Q: The target is an Asp23/Gls24 family envelope stress response protein from Bacillaceae: MKVAVRLKKRSDVASLTLITITMMCLHEHEEIVLPDTSIDILFERNECCTIFLKMTMKYGADILNVCERLQKHIKEEIETMTNFTVDHVNITVQNVVYRKNA

The starting nanobody, numbered sequentially: QVQLVESGGGLVQAGGSLRLSCAASGFPHPPLIVYWYRQAPGKEREWVAAIILSVDYTRYADSVKGRFTISRDNAKNTVYLQMNSLKPEDTAVYYCNVFELDDDGIFLAYWGQGTQVTVSA

Predicted starting complex, target first:
């Protein structure tokens, strides 16, 4: 399974933690085709961040509803688990595919 | 060589307790998330619990809240699932599912072989 991640530094615990929480949130939404998802984080001053997602969704998903739920989910989890404030969660749905089975 | 070994399953009477272990070895990078899943005969695999290791954050499915507790021993590279007040409905094969992030920035997922838990009435 591939989830592309952009890090400034591999040993940066803050980056790893935020990316891990974001990944957990994505994993909990079955409408998302998690492979080929990418996560980028913009760090801002005062422990504020913006999350950028590029993702693929399954055909037939209510895209707007899923994205709104995911944005809220990611913001809430990061702010509960860490000192960071999430300014924005920006989502780009790059593709919509049929359910991929074996 | 990456290995995940679940253990601690068995037969127990309703109301009893078991502690499952998920022992990880051979990982090139420290695990980031550990999930517990279970699968009862004839049913789909369902999520039970999770821990995010960097912040010690735990989450539980509603069906197990207050009865199950996830914990870890970093020295042994092992995650535990303490299961109390067990019910026949908890009968299932229990799996650990571990994620790491590789050098290329890709999340890699690993599954254990599973351990059987049987709760008799």
């Amino acid at each position: 399974m591939k989830v592309a991640v952009r890090l400034k530094k591999r040993s940066d615990v803050a980056s790893l933690t935020l990316i891990t929480i974001t990944m957990m949130c994505l994993h909990e939404h079955e409408e998302i085709v998690l492979p080929d998802t990418s996560i980028d984080i913009l760090f801002e001053r005062n422990e504020c961040c913006t999350i950028f997602l590029k993702m693929t969704m399954k055909y037939g998903a209510d895209i707007l509803n899923v994205c709104e739920r995911l944005q809220k989910h990611i913001k809430e989890e990061i702010e509960t688990m860490t000192n960071f404030t999430v300014d924005h969660v920006n989502i780009t749905v790059q593709n919509v595919v049929y359910r991929k089975n074996a | 060589q990456v290995q995940l070994v679940e253990s601690g399953g068995g037969l127990v009477q309703a109301g009893g307790s078991l502690r499952l272990s998920c022992a990880a070895s051979g990982f090139p990078h420290p695990p980031l998330i550990v999930y517990w899943y279970r699968q009862a005969p004839g049913k789909e695999r369902e999520w039970v619990a999770a821990i995010i290791l960097s912040v010690d954050y735990t989450r539980y499915a509603d069906s197990v809240k207050g009865r199950f507790t996830i914990s870890r021993d970093n020295a042994k590279n092992t995650v535990y699932l303490q299961m109390n007040s067990l019910k026949p409905e908890d009968t299932a094969v229990y799996y650990c599912n571990v994620f790491e992030l590789d050098d290329d920035g890709i999340f890699l997922a690993y599954w254990g072989q599973g351990t059987q838990v049987t709760v008799s009435a």

A: All structures and binding changes here are computed, not measured.

Q: The first candidate has L to V at position 32, D to E at 104 and G to D at 105. Binder L32 grazes target T20, G105 grazes target V5, and D104 has no lasting contact. How does predicted affinity change?

A: It falls sharply. No reliable binding arrangement emerges, leaving the cause unclear.

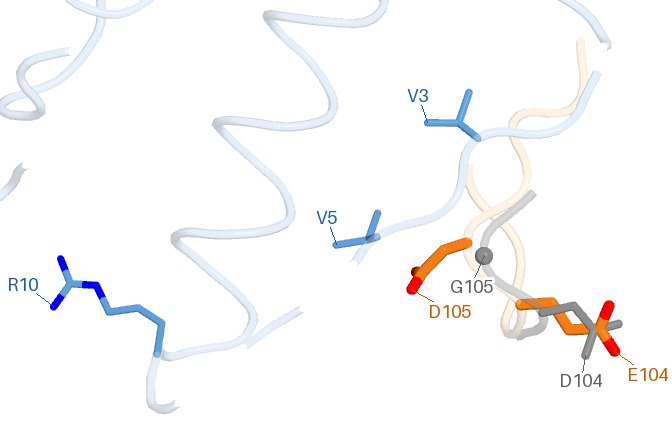
Mutations at 104 and 105 near target V3, V5 and R10, with old side chains gray, new ones orange and target residues blue. The close-ups each come from a single predicted structure, whose polar contacts are dashed; the discussion ignores those that don't recur across predictions.

Q: Consider Y to R at position 57, R to D at 59 and L to K at 101. These touch target E77 and M81; M24, E28 and E77; and L7, respectively. Worth it?

A: Probably not; a large loss is predicted, with placement uncertain. Aspartate may repel the glutamates that R59 pairs with.

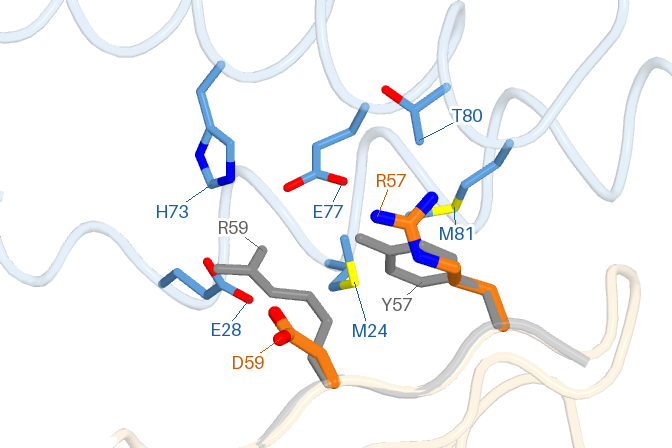
Mutations at 57 and 59, overlaid on the earlier pose, near target E28, E77 and M81.

Q: Good or bad for binding: V to W at position 55, R to L at 59 and F to L at 107? V55 touches target M81, R59 pairs with the glutamates, and F107 covers target V5, I19 and M23.

A: Predicted to be very bad, without a dependable pose. Losing charge and aromatic bulk could both matter.

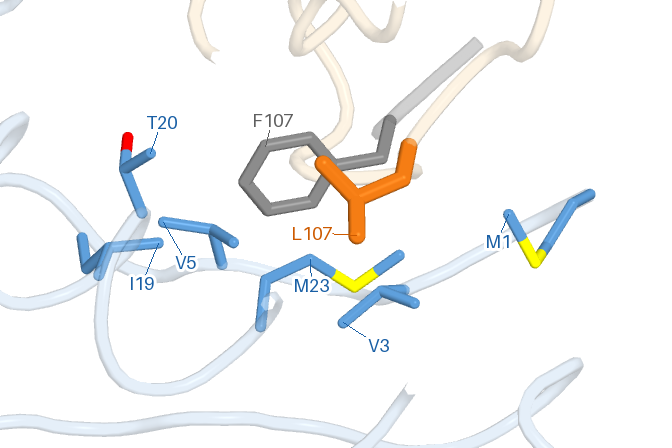
F to L at 107, overlaid on the earlier pose, near target V5, I19 and M23.

Q: I33 lies against target T20 and M24. Does I to L at position 33 weaken binding?

A: No, predicted binding improves, making this the current lead. L33 keeps M24, while binder Y35 gains a hydrogen bond to target E28, and binder I52 and F99 reach target T20 and H27. Leucine branches farther from the backbone, perhaps letting neighbors settle.

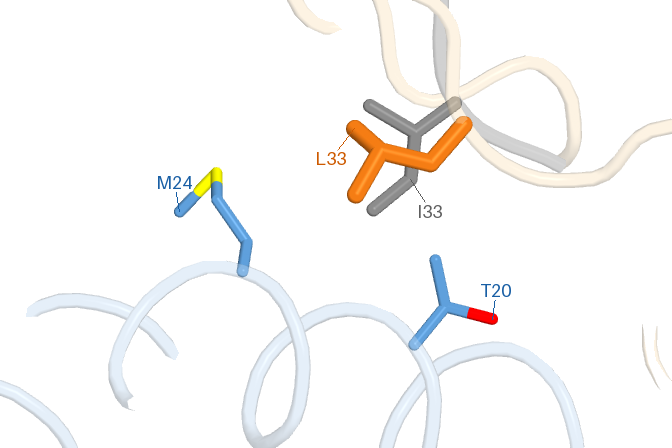
I to L at 33 beside target T20 and M24.

Q: What follows from L to F at position 33, Y to F at 35 and I to T at 52? L33 touches target M24, Y35 meets H27 and E28, and I52 covers T20, I21, M24 and M81.

A: Predicted affinity drops steeply, and the pose is unresolved. Removing the tyrosine hydroxyl and shrinking a hydrophobic contact are plausible costs.

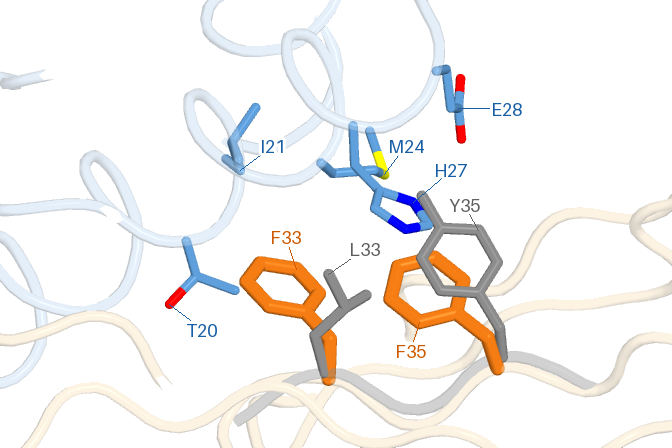
Mutations at 33 and 35, overlaid on the earlier pose, near target M24, H27 and E28.

Q: Y57 rests on target M81. Is Y to H at position 57 worthwhile?

A: Not for binding; little change is expected. Histidine also rests on M81, so either ring seems adequate. The lead keeps tyrosine.

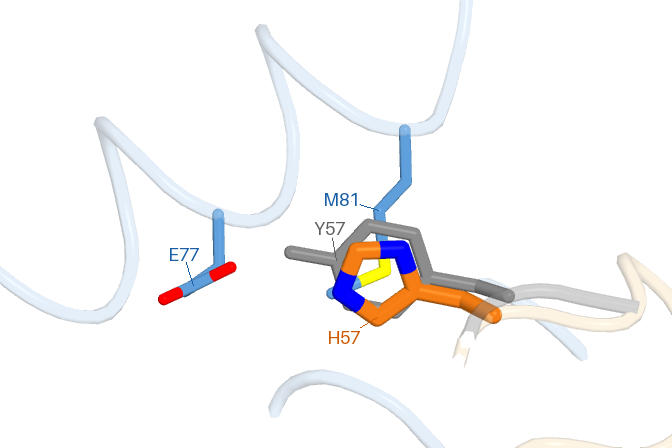
Y to H at 57 near target E77 and M81.

Q: Good or bad: L to H at position 33, L to F at 101 and F to M at 107? L33 touches target M24, L101 touches V5, and F107 covers V3, V5, I19 and M23.

A: Very bad, by prediction. The binder cannot be placed reliably, though disturbed hydrophobic packing is a possible cause.

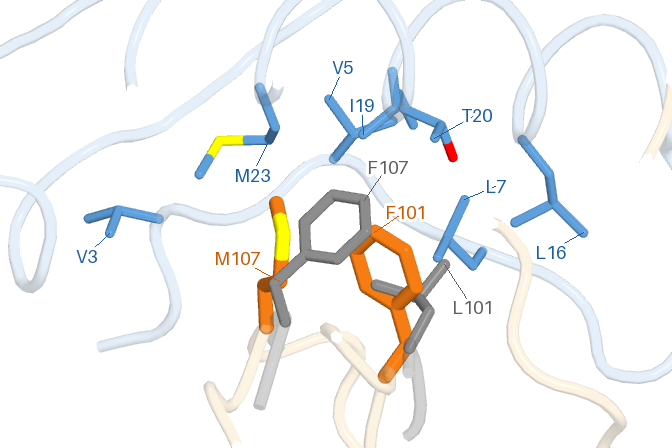
Mutations at 101 and 107 near target V5, I19 and M23.

Q: Do V to I at position 55, R to K at 59 and G to N at 105 impair binding? V55 skims target T17, R59 meets M24, E28 and E77, and G105 bonds backbone to backbone with V5.

A: No, predicted binding strengthens, and all join the current lead. I55 packs against target T17 and M81, and K59 retains only the E28 salt bridge. N105 keeps the backbone bond, touches target L7 and hydrogen-bonds to R10. These additions may outweigh the losses, which include binder Y35's hydrogen bond, but no mutation earns sole credit.

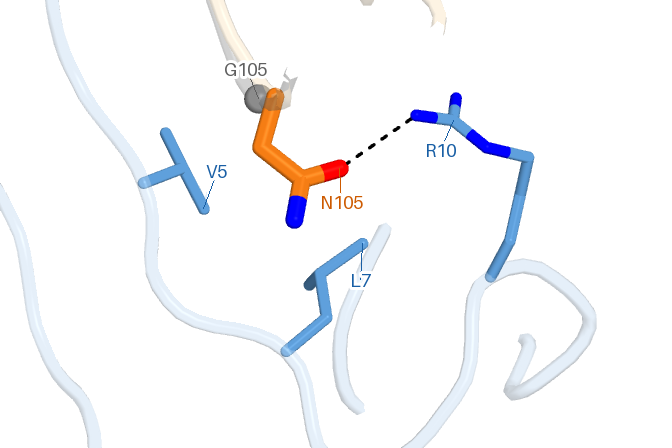
G to N at 105 beside target V5, L7 and R10.

Q: Describe the effect of I to V at position 55, Y to S at 57 and F to Y at 99. I55 touches target T17 and M81, Y57 touches M81, and F99 touches M1 and M23.

A: Predicted affinity falls. Y99 adds a hydrogen bond to target H27, but V55 loses M81 and serine offers it less surface. Thinner packing may be responsible.

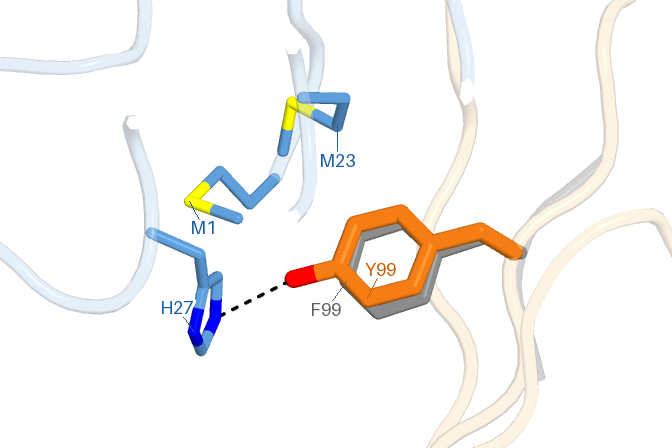
F to Y at 99 near target M1, M23 and H27.

Q: Y35 sits against target M24 and H27. Is Y to W at position 35 worth making?

A: Probably not; binding is predicted to fall sharply. Tryptophan touches the same residues, so contacts alone don't explain it. The larger ring may fit poorly.

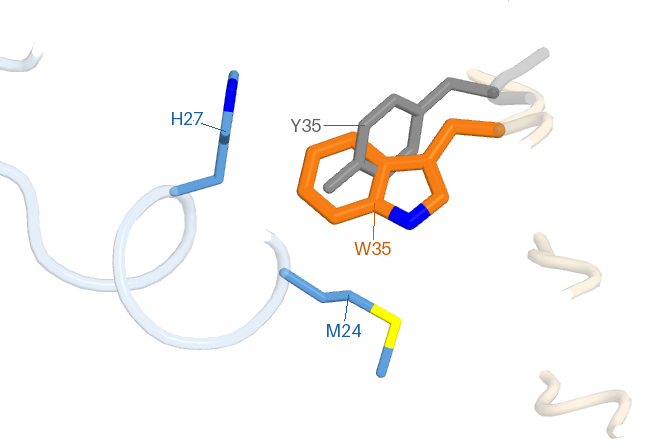
Y to W at 35 beside target M24 and H27.

Q: Good or bad: I to W at position 55, D to F at 102 and N to G at 105? I55 touches target T17 and M81, D102's backbone bonds to R10, and N105 engages V5, L7 and R10.

A: Very bad in the model, with no trustworthy pose. Glycine gives up asparagine's side-chain contacts, and the large rings may crowd the interface.

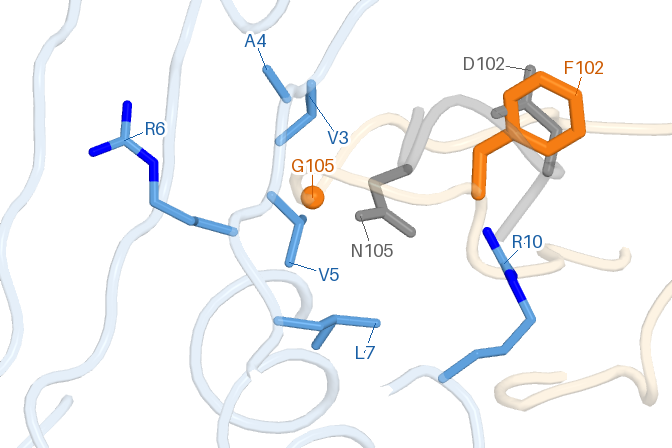
Mutations at 102 and 105, overlaid on the earlier pose, near target V5, L7 and R10.

Q: Do Y to D at position 35, S to W at 54 and L to I at 101 reduce binding? Y35 touches target M24 and H27, S54 hydrogen-bonds to T17, and L101 meets V5, L7 and R10.

A: Yes, greatly, as predicted. W54 gains packing on the target helix, but D35 loses M24 and I101 trades its partners for L16. New framework contacts suggest the binder shifts.

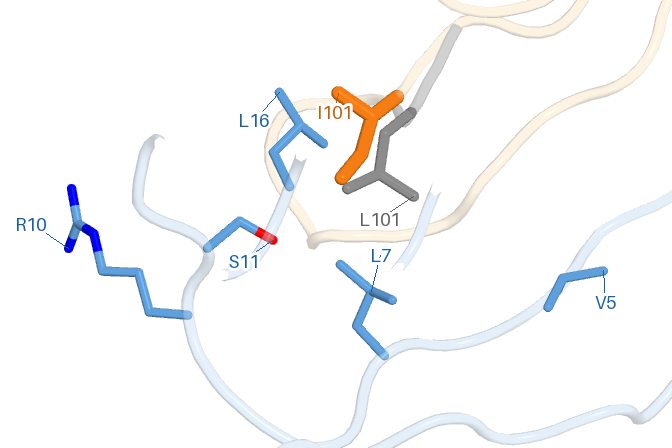
L to I at 101 near target V5, L7, R10 and L16.

Q: What comes of S to I at position 54, N to L at 97 and L to E at 108? S54 bonds to target T17, N97 has no stable partner, and L108 brushes target M1.

A: Predicted affinity rises, and this becomes the current lead. I54 packs against target V13, L16 and T17, E108 forms a salt bridge with K2, and L97 only grazes H27. Binder H29 and Y35 gain hydrogen bonds to target R10 and E28. Hydrophobic coverage and charge pairing may both help.

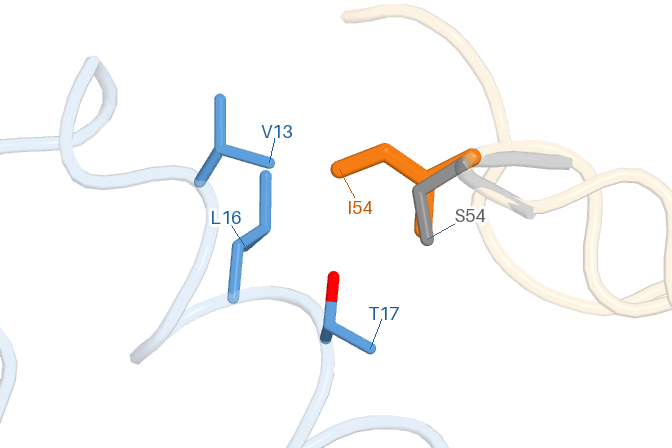
S to I at 54 beside target V13, L16 and T17.

Q: Consider L to V at position 32, Y to V at 35 and L to I at 101. These contact target L16; H27 and E28; and V5 and R10, respectively. Worth it?

A: Probably not; a steep decline is expected. V32 adds target T20, but V35 loses its contacts and I101 loses R10. Valine is probably too short to replace tyrosine.

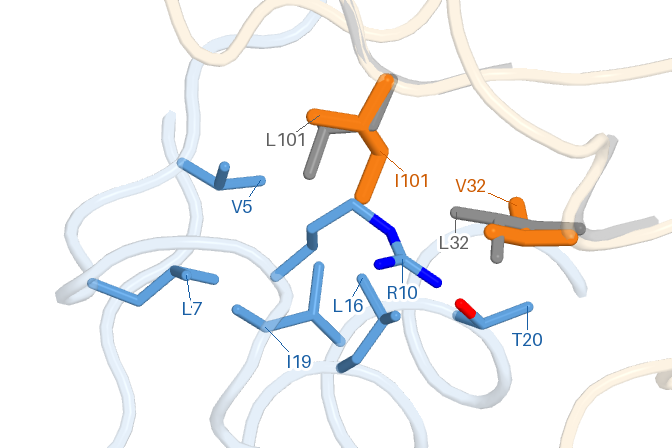
Mutations at 32 and 101 near target V5, R10, L16 and T20.

Q: Good or bad: H to D at position 29, L to V at 32 and F to Y at 107? H29 bonds to target R10, L32 touches L16, and F107 covers V3, V5, I19 and M23.

A: Very bad, the model predicts. Y107 adds hydrogen bonding to target T20, but D29 and binder L101's backbone both lose their bonds to R10. Those losses, or burying a hydroxyl, could explain it.

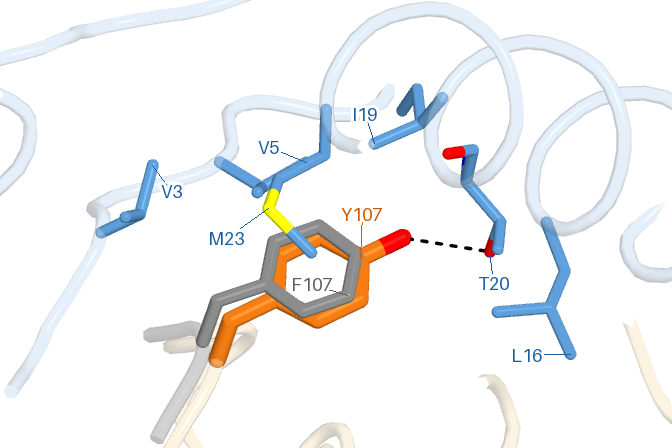
F to Y at 107 near target V5, I19, T20 and M23.

Q: Do L to P at position 33, I to L at 52 and F to K at 107 weaken binding? L33 touches target M24, I52 touches I21, M24 and M81, and F107 fills its hydrophobic patch.

A: Yes, a severe loss is predicted, with no clear pose. Proline may distort the backbone, and lysine's charge suits that patch poorly.

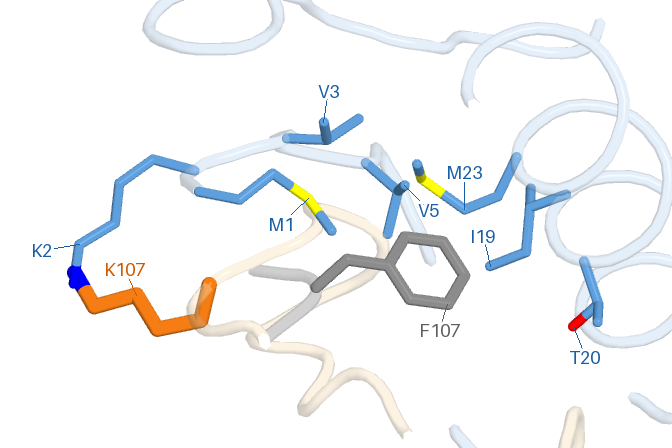
F to K at 107, overlaid on the earlier pose, near target V5, I19 and M23.

Q: How does F to V at position 107 alone affect predicted affinity, given F107's packing on target V3, V5, I19 and M23?

A: It falls. Valine keeps the backbone bond to V3 but packs only against M23, suggesting the ring is needed to span target strand and helix.

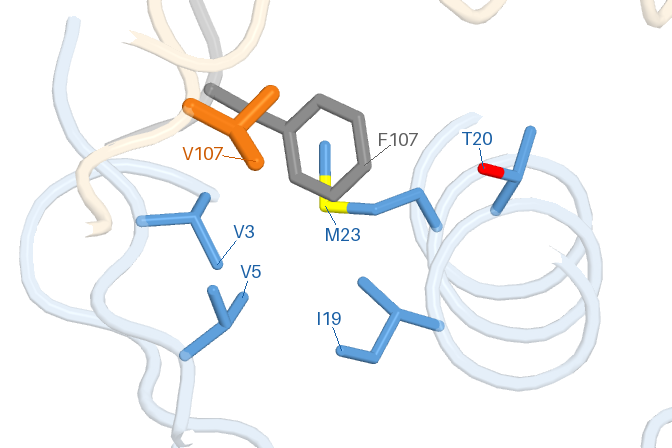
F to V at 107 near target V3, V5, I19 and M23.

Q: Which design is best overall?

A: The lead carrying L33, I54, I55, K59, L97, N105 and E108. It has a confident modelled interface and far better predicted binding than the start: QVQLVESGGGLVQAGGSLRLSCAASGFPHPPLLVYWYRQAPGKEREWVAAIILIIDYTKYADSVKGRFTISRDNAKNTVYLQMNSLKPEDTAVYYCLVFELDDDNIFEAYWGQGTQVTVSA

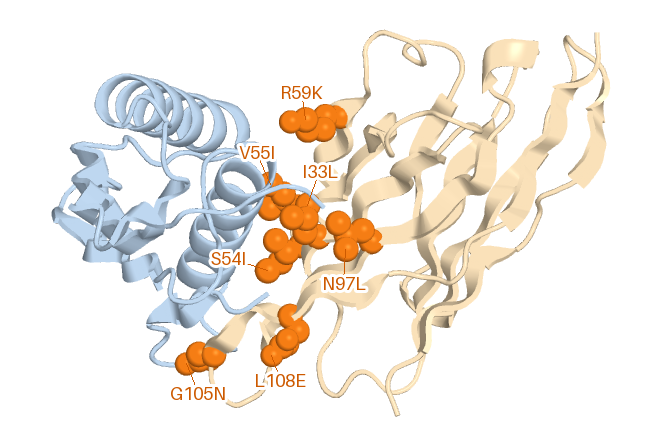
The final complex, target pale blue and binder pale orange, with changed side chains as orange spheres.

Q: What does this target want from a binder?

A: The predictions favor hydrophobic side chains along its helices: binder L33 on target M24, and isoleucines at 52, 54 and 55 covering target V13 through M24, plus M81. Binder 57 accepts tyrosine or histidine. CDR3 pairs through its backbone with target V3 and V5, while phenylalanine at 107 bridges strand and helix.

Around this core, the favored design has Y35 against target H27 and E28, a positive charge at 59 for target E28, a negative one at 108 for target K2, and hydrogen bonds to target R10. Several of these preferences rest on combined mutations. The clearest things to avoid are tryptophan at 35 and shrinking 107 to valine, and extra hydrogen bonds do not guarantee a predicted gain.